# An Antibody Fv on a Deltaproteobacterial Heme-Binding Protein

## The starting design and how it sits

The target is a heme-binding protein from a Deltaproteobacteria bacterium. The binder is an antibody Fv, a heavy and a light chain that grip through their CDR loops (H1 to H3, L1 to L3). Poses and shifts in binding alike are predicted here, not measured, and whether any design really binds is unknown. Residues are numbered sequentially along each chain as shown.

Target sequence: MSSKSSATHVNPLGGTMQSQLSLGLEEAQRAIAAVFEQAAKDGRAVAVAVVDNHGELIACARMNGAHARVLRHAIRKAHTAAIMGRDTTQFKKDMEAAGRILDDYGDPTLTTLQGGLVVRVDKQIVGAIASGGSPRMRDVEMAKIGLDAMGL

Starting design: VH: EVQLVESGGGLVQPGGSLRLSCAASGFTYSFGRMHWVRQAPGQGLEWVAYINTVVGRISYADSVKGRFTISADTSKNTAYLQMNSLRAEDTAVYYCARRGKHYDSRGYILGRDYWGQGTLVTVSS VL: DIQMTQSPSSLSASVGDRVTITCRASQSINSFLAWYQQKPGKAPKLLIYSADTLQSGVPSRFSGSRSGTDFTLTISSLQPEDFATYYCQQHYILSPELTFGQGTKVEIK

The two are predicted to dock like this:
């Protein structure tokens, strides 16, 4: 046996500390920069939000010329994707298939606006990203550009 | 169809050099994490080197540090392993492995590694 | 420096047997563990990643599980094509290296 022991033993009757992976500031900054570079090439003004594995904001930014609501929507889309464990397009589909409305969740921070994308490493949710200010499918494409730039 | 193809293996004398290539195709996202792994005849798998081109990180196994250099050309979607000062114990099949990325209804998923078919390097007099 | 200890190094089994192979990580790797099957002269073939996720096209008789830093590959009913060497491999995202177990050769009895 090596000189190092296991970091954690699980005891169902006792407490144990957990560690979880999350996106960090450097990932978020690279994502925002990449999205803004592409938006400038497209001639558009956009906003981007990146949240951690708990749906809490790590970083966000809004280009000059993008309306403030666009950033507010990006934050809510990213938050929803992380909290609900799927992109906001899929969350809307699942909610409608179950016959539910947003009020059933009791959480006013949730949204079904398309463009919130969850980020997974294998099975583990590490965060989410969203862009706003582009047509529906382009918001998703912009968010994917940001994801690629994270360097995961 | 995701593919990794190694090339550049062959017979070389001790002290010699070879350059291995790993060409990637079918990946929809930028070149990122890539590994070289080797397997000596009749032996298990041994990690050799790592590069992450997005963040610029490189790492080597102690057995090859100072002799091997990993690099990448993102415009060609190709990674390289420059092997110098080769020794008999470097004889192995060399594989490249690259982290897969995909998108589905559960979001953006950084998943499993993909492997090439390997290229044989033989170091002998 | 993550070490993977795989056991047994070899085993003999008959078609239809249940086979269990274990792998222990020297530190927490969360669920970032893969299982590979390798036949002579061939590249390793991915069976399971993320500890228990079956790769597309792999028969359902293969399964993986995790308890802390202990990982298990199970073949529920061994088939003739399953005689091979099996390796575990950590793919922990915070580690730049890939570390492999020593391998388990599964042979016909």

In the starting model, heavy H3 lies along the target strand L117 to V121. Heavy Y108 shares backbone hydrogen bonds with target V118 and R120 and packs on V119 and L147. Beside it, heavy L110 packs on target V121 and L152, and heavy Y103 reaches D87, L117 and K144. Heavy S30 and K101 engage target D148, while heavy N52 and V54 meet G151. The light chain covers the other edge: F32, I93 and L94 pack around target L21, and D52 forms a salt bridge with K123.

Each candidate below applies its substitutions to the running best, the strongest design so far by prediction.

## Heavy L110R/light N30R

Would you keep the heavy L110R/light N30R variant or drop it?

Prediction: Drop it; binding suffers badly. The running best stays as it was. Heavy L110, in H3, packs on target V121 and L152; light N30, in L1, only grazes S19, L21 and Q124. The variant has no trustworthy pose, so its new contacts can't be read. A likely factor is that arginine puts charge where heavy L110 met greasy side chains.

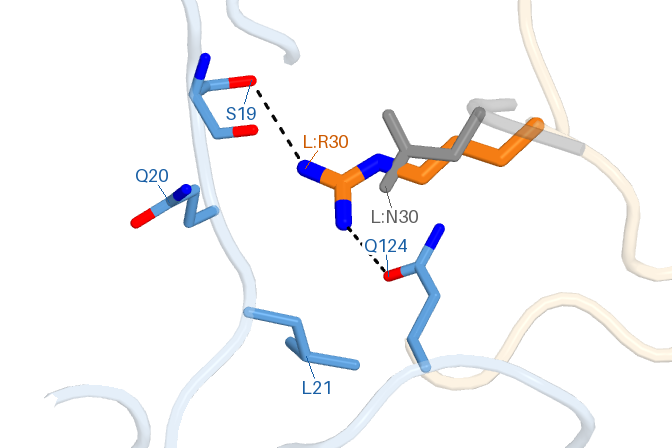
Light N30R, old side chain gray and new one orange, near target S19, Q20, L21 and Q124 in blue. Here and below, any dashes link polar atoms that lie close in one sampled model; the description keeps to bonds found in a majority of the models.

## Heavy V55P/heavy Y108G

How does the heavy V55P/Y108G variant stack up against the running best on binding?

Prediction: Behind it, so it is not carried forward. In H2, heavy P55 packs on target R30, which V55 had only brushed. In H3, heavy G108 keeps a backbone hydrogen bond with target V118 but loses the one with R120, along with the packing on V119 and L147. Glycine has no side chain to fill that space, which probably matters, although the two substitutions came together.

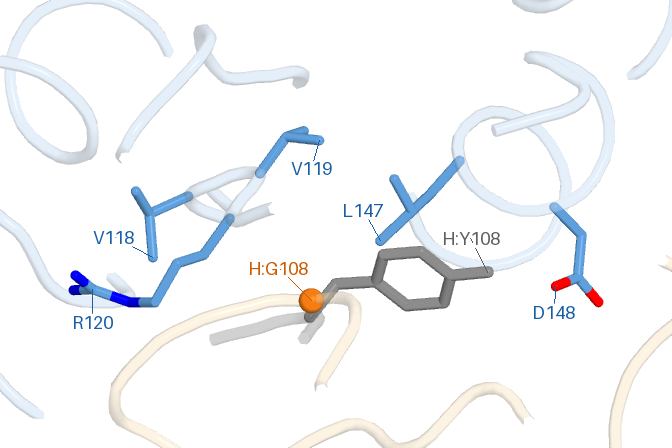
Heavy Y108G near target V118, V119, R120, L147 and D148.

## Heavy R33H/heavy Y103K

Would you expect heavy R33H/Y103K to destabilise the binder–target complex?

Prediction: Yes, the complex is likely destabilised, and severely. The running best is unchanged. Heavy R33, in H1, sits at the margin near target L152. Heavy Y103, in H3, does more: it hydrogen-bonds to target D87 and packs on L117 and K144. The model finds no reliable pose for the variant. Lysine gives up the aromatic ring and brings a positive charge towards K144, a plausible part of the problem.

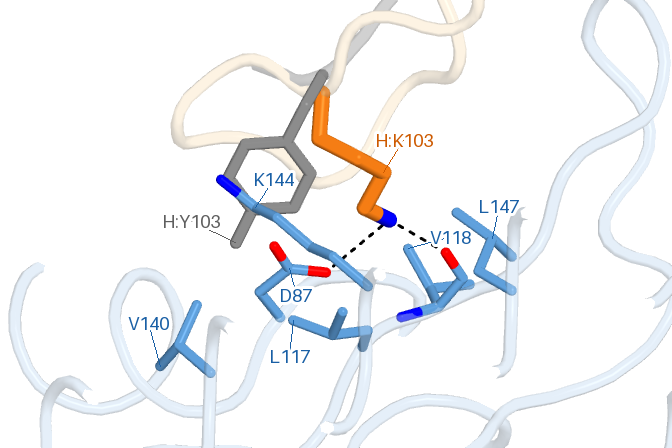
Heavy Y103K near target D87, L117, V118, V140, K144 and L147.

## Light S50K/light H91T

Gain, loss or no change from light S50K/H91T?

Prediction: Loss, and a large one; the running best stands. Light S50, in L2, packs on target D122 and K123, while light H91, in L3, makes only slight contact with D122. No dependable pose emerges with the new residues. Lysine is much longer than serine and shares K123's positive charge, so it may fit poorly there, but the pairing leaves the blame unassigned.

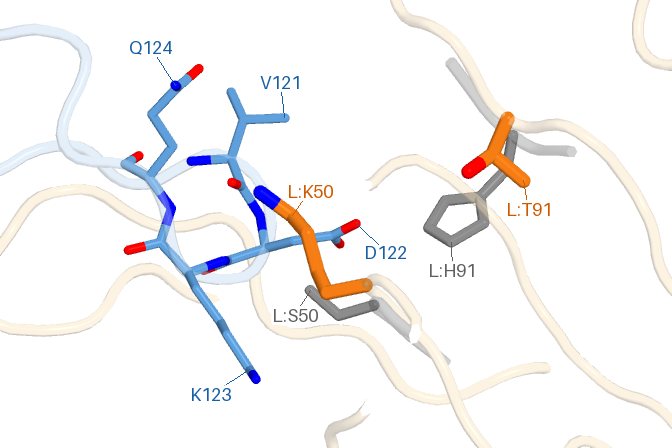
Light S50K and H91T, laid onto the earlier design's pose, near target V121, D122, K123 and Q124.

## Heavy Y108I/light T53R

Would you keep the heavy Y108I/light T53R variant or drop it?

Prediction: Drop it; binding suffers badly, and the running best holds its place. Heavy Y108 brings its ring to target V119 and L147, while light T53, in L2, lies at the fringe near K123. The variant's placement is too uncertain to show what replaces these contacts. Isoleucine is greasy but lacks the aromatic ring, which may be what is missed; arginine near K123 could also hurt through like charge.

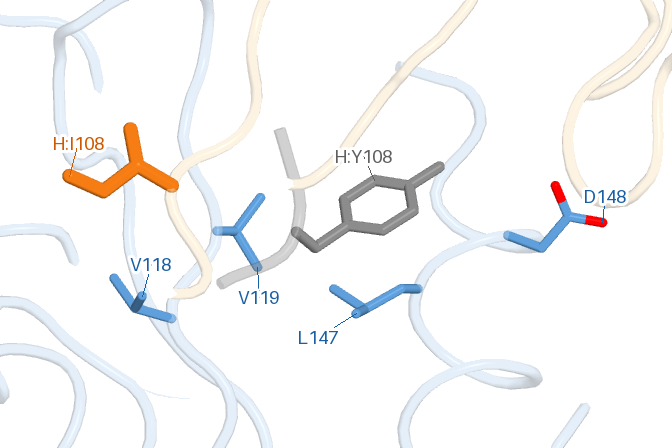
Heavy Y108I, laid onto the earlier design's pose, near target V118, V119, L147 and D148.

## Heavy V54L/heavy S105N

How does the heavy V54L/S105N variant stack up against the running best on binding?

Prediction: Behind it, so both substitutions are left out. Heavy V54, in H2, packs on target G151, and so does L54. Heavy S105, in H3, packs on target Q90, and so does N105. With the same partners listed before and after, the contacts don't explain the drop.

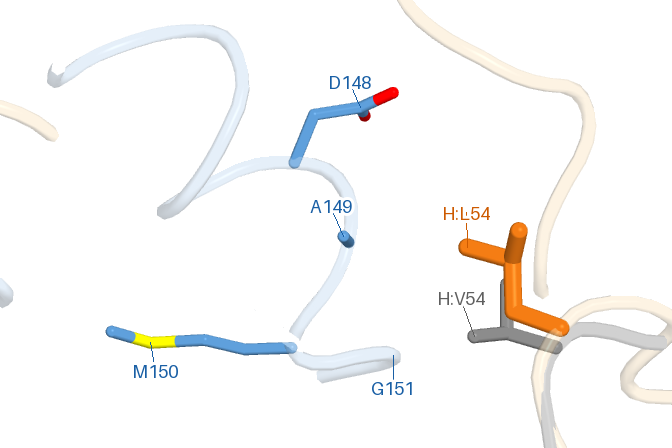
Heavy V54L near target D148, A149, M150 and G151.

## Heavy R33L/light F32H

Would you expect heavy R33L/light F32H to destabilise the binder–target complex?

Prediction: Yes, the complex is likely destabilised, again by a wide margin. The running best carries on unaltered. Light F32, in L1, packs on target L21, V121 and D122; heavy R33 has only marginal contact with L152. The variant can't be placed with confidence. Histidine is more polar than phenylalanine and probably suits L21 and V121 less well, though heavy R33L may contribute.

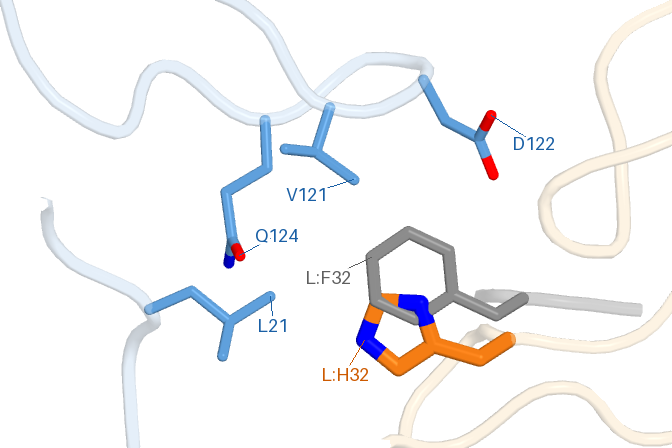
Light F32H, laid onto the earlier design's pose, near target L21, V121, D122 and Q124.

## Heavy L110I/heavy D113F

Gain, loss or no change from heavy L110I/D113F?

Prediction: Gain. This variant becomes the running best. Heavy I110 still packs on target V121 and L152 and keeps its backbone hydrogen bond with D122, adding another with R120. Heavy R106 also no longer crowds the like-charged R120. Heavy D113, late in H3, has no steady target contact before or after its change to phenylalanine. The contacts point towards I110, which stays greasy, but F113 can't be ruled out as a contributor.

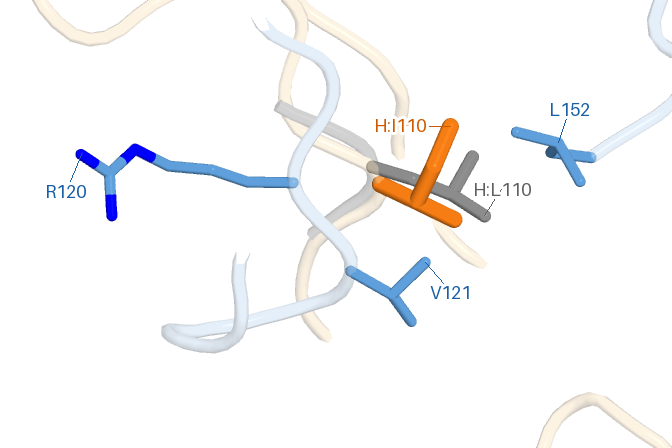
Heavy L110I near target R120, V121 and L152.

## Heavy I109T/light H91D

Would you keep the heavy I109T/light H91D variant or drop it?

Prediction: Keep it; binding improves, and this becomes the running best. Heavy I109, in H3, packs on target R120; T109 packs on both R120 and D122. Light D91 loses the slight touch H91 had on D122, and light F32 and S50 also give up some contacts with D122 and K123. Threonine's small polar side chain may suit charged neighbours better than isoleucine, but the share owed to each substitution is unknown.

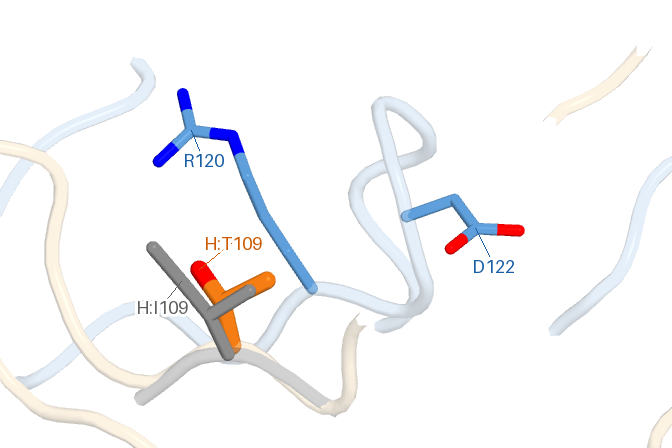
Heavy I109T near target R120 and D122.

## Heavy Y108L/light S50Y

How does the heavy Y108L/light S50Y variant stack up against the running best on binding?

Prediction: Far behind it, so neither substitution is adopted. In the running best, heavy Y108 holds backbone hydrogen bonds with target V118 and R120 and packs on L147, while light S50 packs on D122. The variant yields no pose worth reading. Leucine, like isoleucine earlier, is greasy without being aromatic; tyrosine, like lysine earlier, is far bulkier than serine. Either could be at fault.

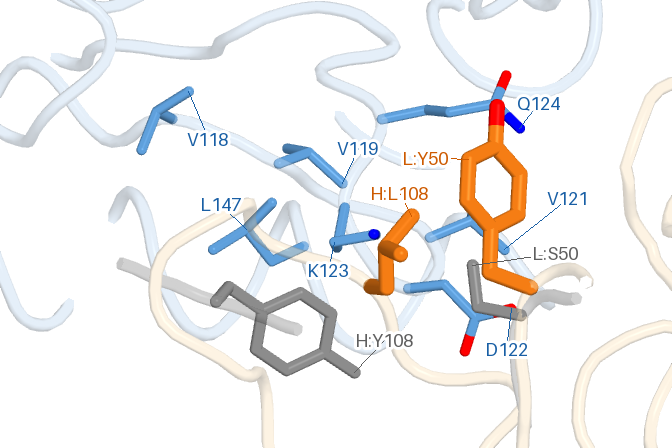
Heavy Y108L and light S50Y, laid onto the earlier design's pose, near target V118, V119, V121, D122, K123, Q124 and L147.

## Heavy T109I/heavy I110G

Would you expect heavy T109I/I110G to destabilise the binder–target complex?

Prediction: Yes, the complex is likely destabilised, and heavily. The running best is kept. Heavy I109 and G110 both make only faint contact with target R120 and D122, and the packing of I110 on V121 and L152 is gone. Nearby, heavy R99 loses its salt bridge with D122, and heavy Y108 its backbone hydrogen bonds with V118 and R120. Glycine offers no greasy side chain, a probable cause, though T109I came with it.

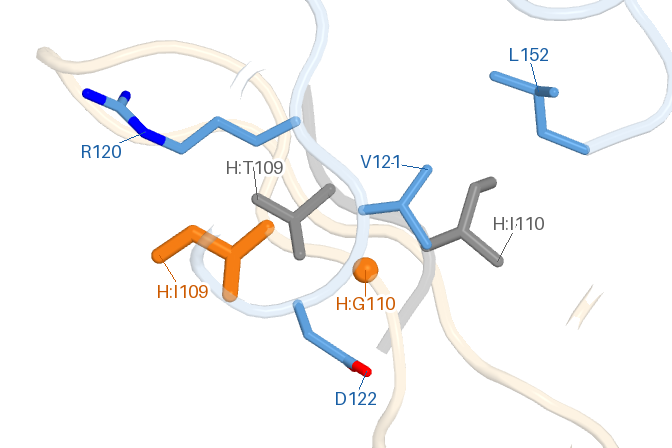
Heavy T109I and I110G near target R120, V121, D122 and L152.

## Heavy Y29F/heavy N52Q

Gain, loss or no change from heavy Y29F/N52Q?

Prediction: No change, so the running best stays in place. Heavy F29, in H1, packs on target D148 just as Y29 did. Heavy Q52, in H2, keeps the hydrogen bond to the backbone of G151, adds one to the backbone of L152 and packs on G151. Against that, heavy R33 loses its packing on L152 and heavy T109 its packing on D122. These gains and losses may cancel.

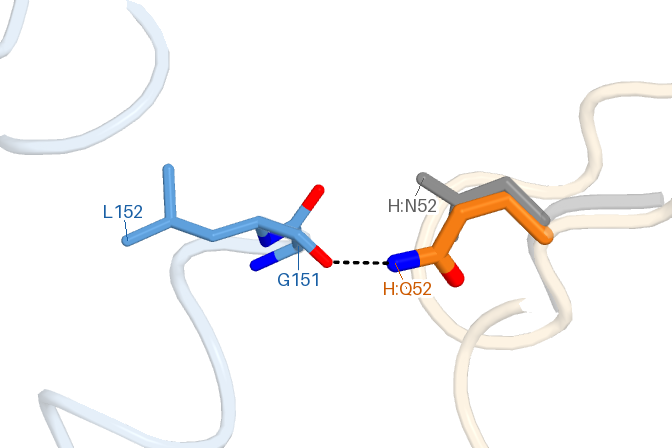
Heavy N52Q near target G151 and L152.

## Heavy Y29F/heavy R106G

Would you keep the heavy Y29F/R106G variant or drop it?

Prediction: Keep it; binding improves, and this is the new running best. Heavy F29 again packs on target D148. Heavy R106, in H3, makes a backbone hydrogen bond to target R120 while its side chain crowds that residue with like charge. G106 keeps the bond and removes the charge, the likeliest reason for the gain, although Y29F is not isolated. Heavy Y108 regains packing on V119, while T109 loses D122.

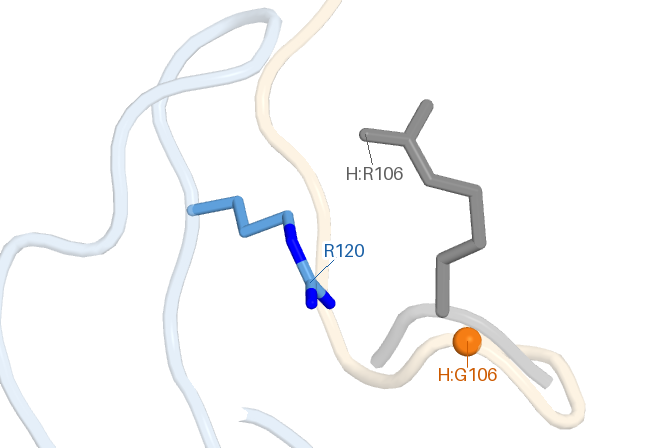
Heavy R106G near target R120.

## Light N30G/light F32Y

How does the light N30G/F32Y variant stack up against the running best on binding?

Prediction: Behind it, so the running best remains. Light N30 hydrogen-bonds to target Q124, and G30 has no steady contact. Light Y32 keeps the packing on L21 and V121 and picks up a hydrogen bond to Q124 itself. Light D91 now sits close to the like-charged D122, which may explain part of the loss, but the two substitutions can't be separated.

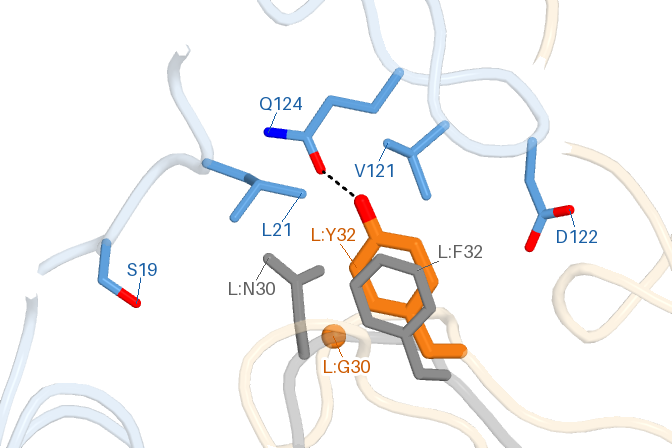
Light N30G and F32Y near target S19, L21, V121, D122 and Q124.

## The overall best

The overall best is the running best that took in heavy Y29F/R106G. It also carries heavy I109T, L110I and D113F and light H91D, and is predicted to bind far better than the starting design.

Final design: VH: EVQLVESGGGLVQPGGSLRLSCAASGFTFSFGRMHWVRQAPGQGLEWVAYINTVVGRISYADSVKGRFTISADTSKNTAYLQMNSLRAEDTAVYYCARRGKHYDSGGYTIGRFYWGQGTLVTVSS VL: DIQMTQSPSSLSASVGDRVTITCRASQSINSFLAWYQQKPGKAPKLLIYSADTLQSGVPSRFSGSRSGTDFTLTISSLQPEDFATYYCQQDYILSPELTFGQGTKVEIK

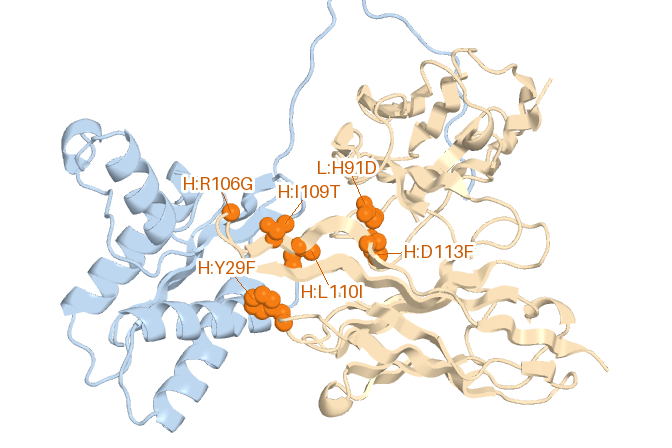
The whole final complex, target pale blue and binder pale orange, with side chains that differ from the start as orange spheres.

## What this target wants from a binder

The predictions favor a heavy H3 that runs along the target strand V118 to D122. At heavy 108 they favor tyrosine: glycine, isoleucine and leucine all fared worse, each alongside another substitution. Heavy 110 seems to need a greasy side chain against V121 and L152, with isoleucine in the best design and arginine or glycine in poor ones. At heavy 109, small, polar threonine looks better than isoleucine beside R120 and D122. At heavy 106, avoiding positive charge near R120 looks wise.

Around this core, aromatic Y103 reaches D87, L117 and K144, and R99 pairs with D122. Heavy S30 holds D148, and N52 holds the backbone at G151, where glutamine appears tolerable.

On the light chain, phenylalanine at 32 is favored against L21 and V121, N30 suits Q124, and D52 answers the positive K123. Position 50 seems to prefer small serine to lysine or tyrosine. Because substitutions always came in pairs, these are leanings, not settled rules.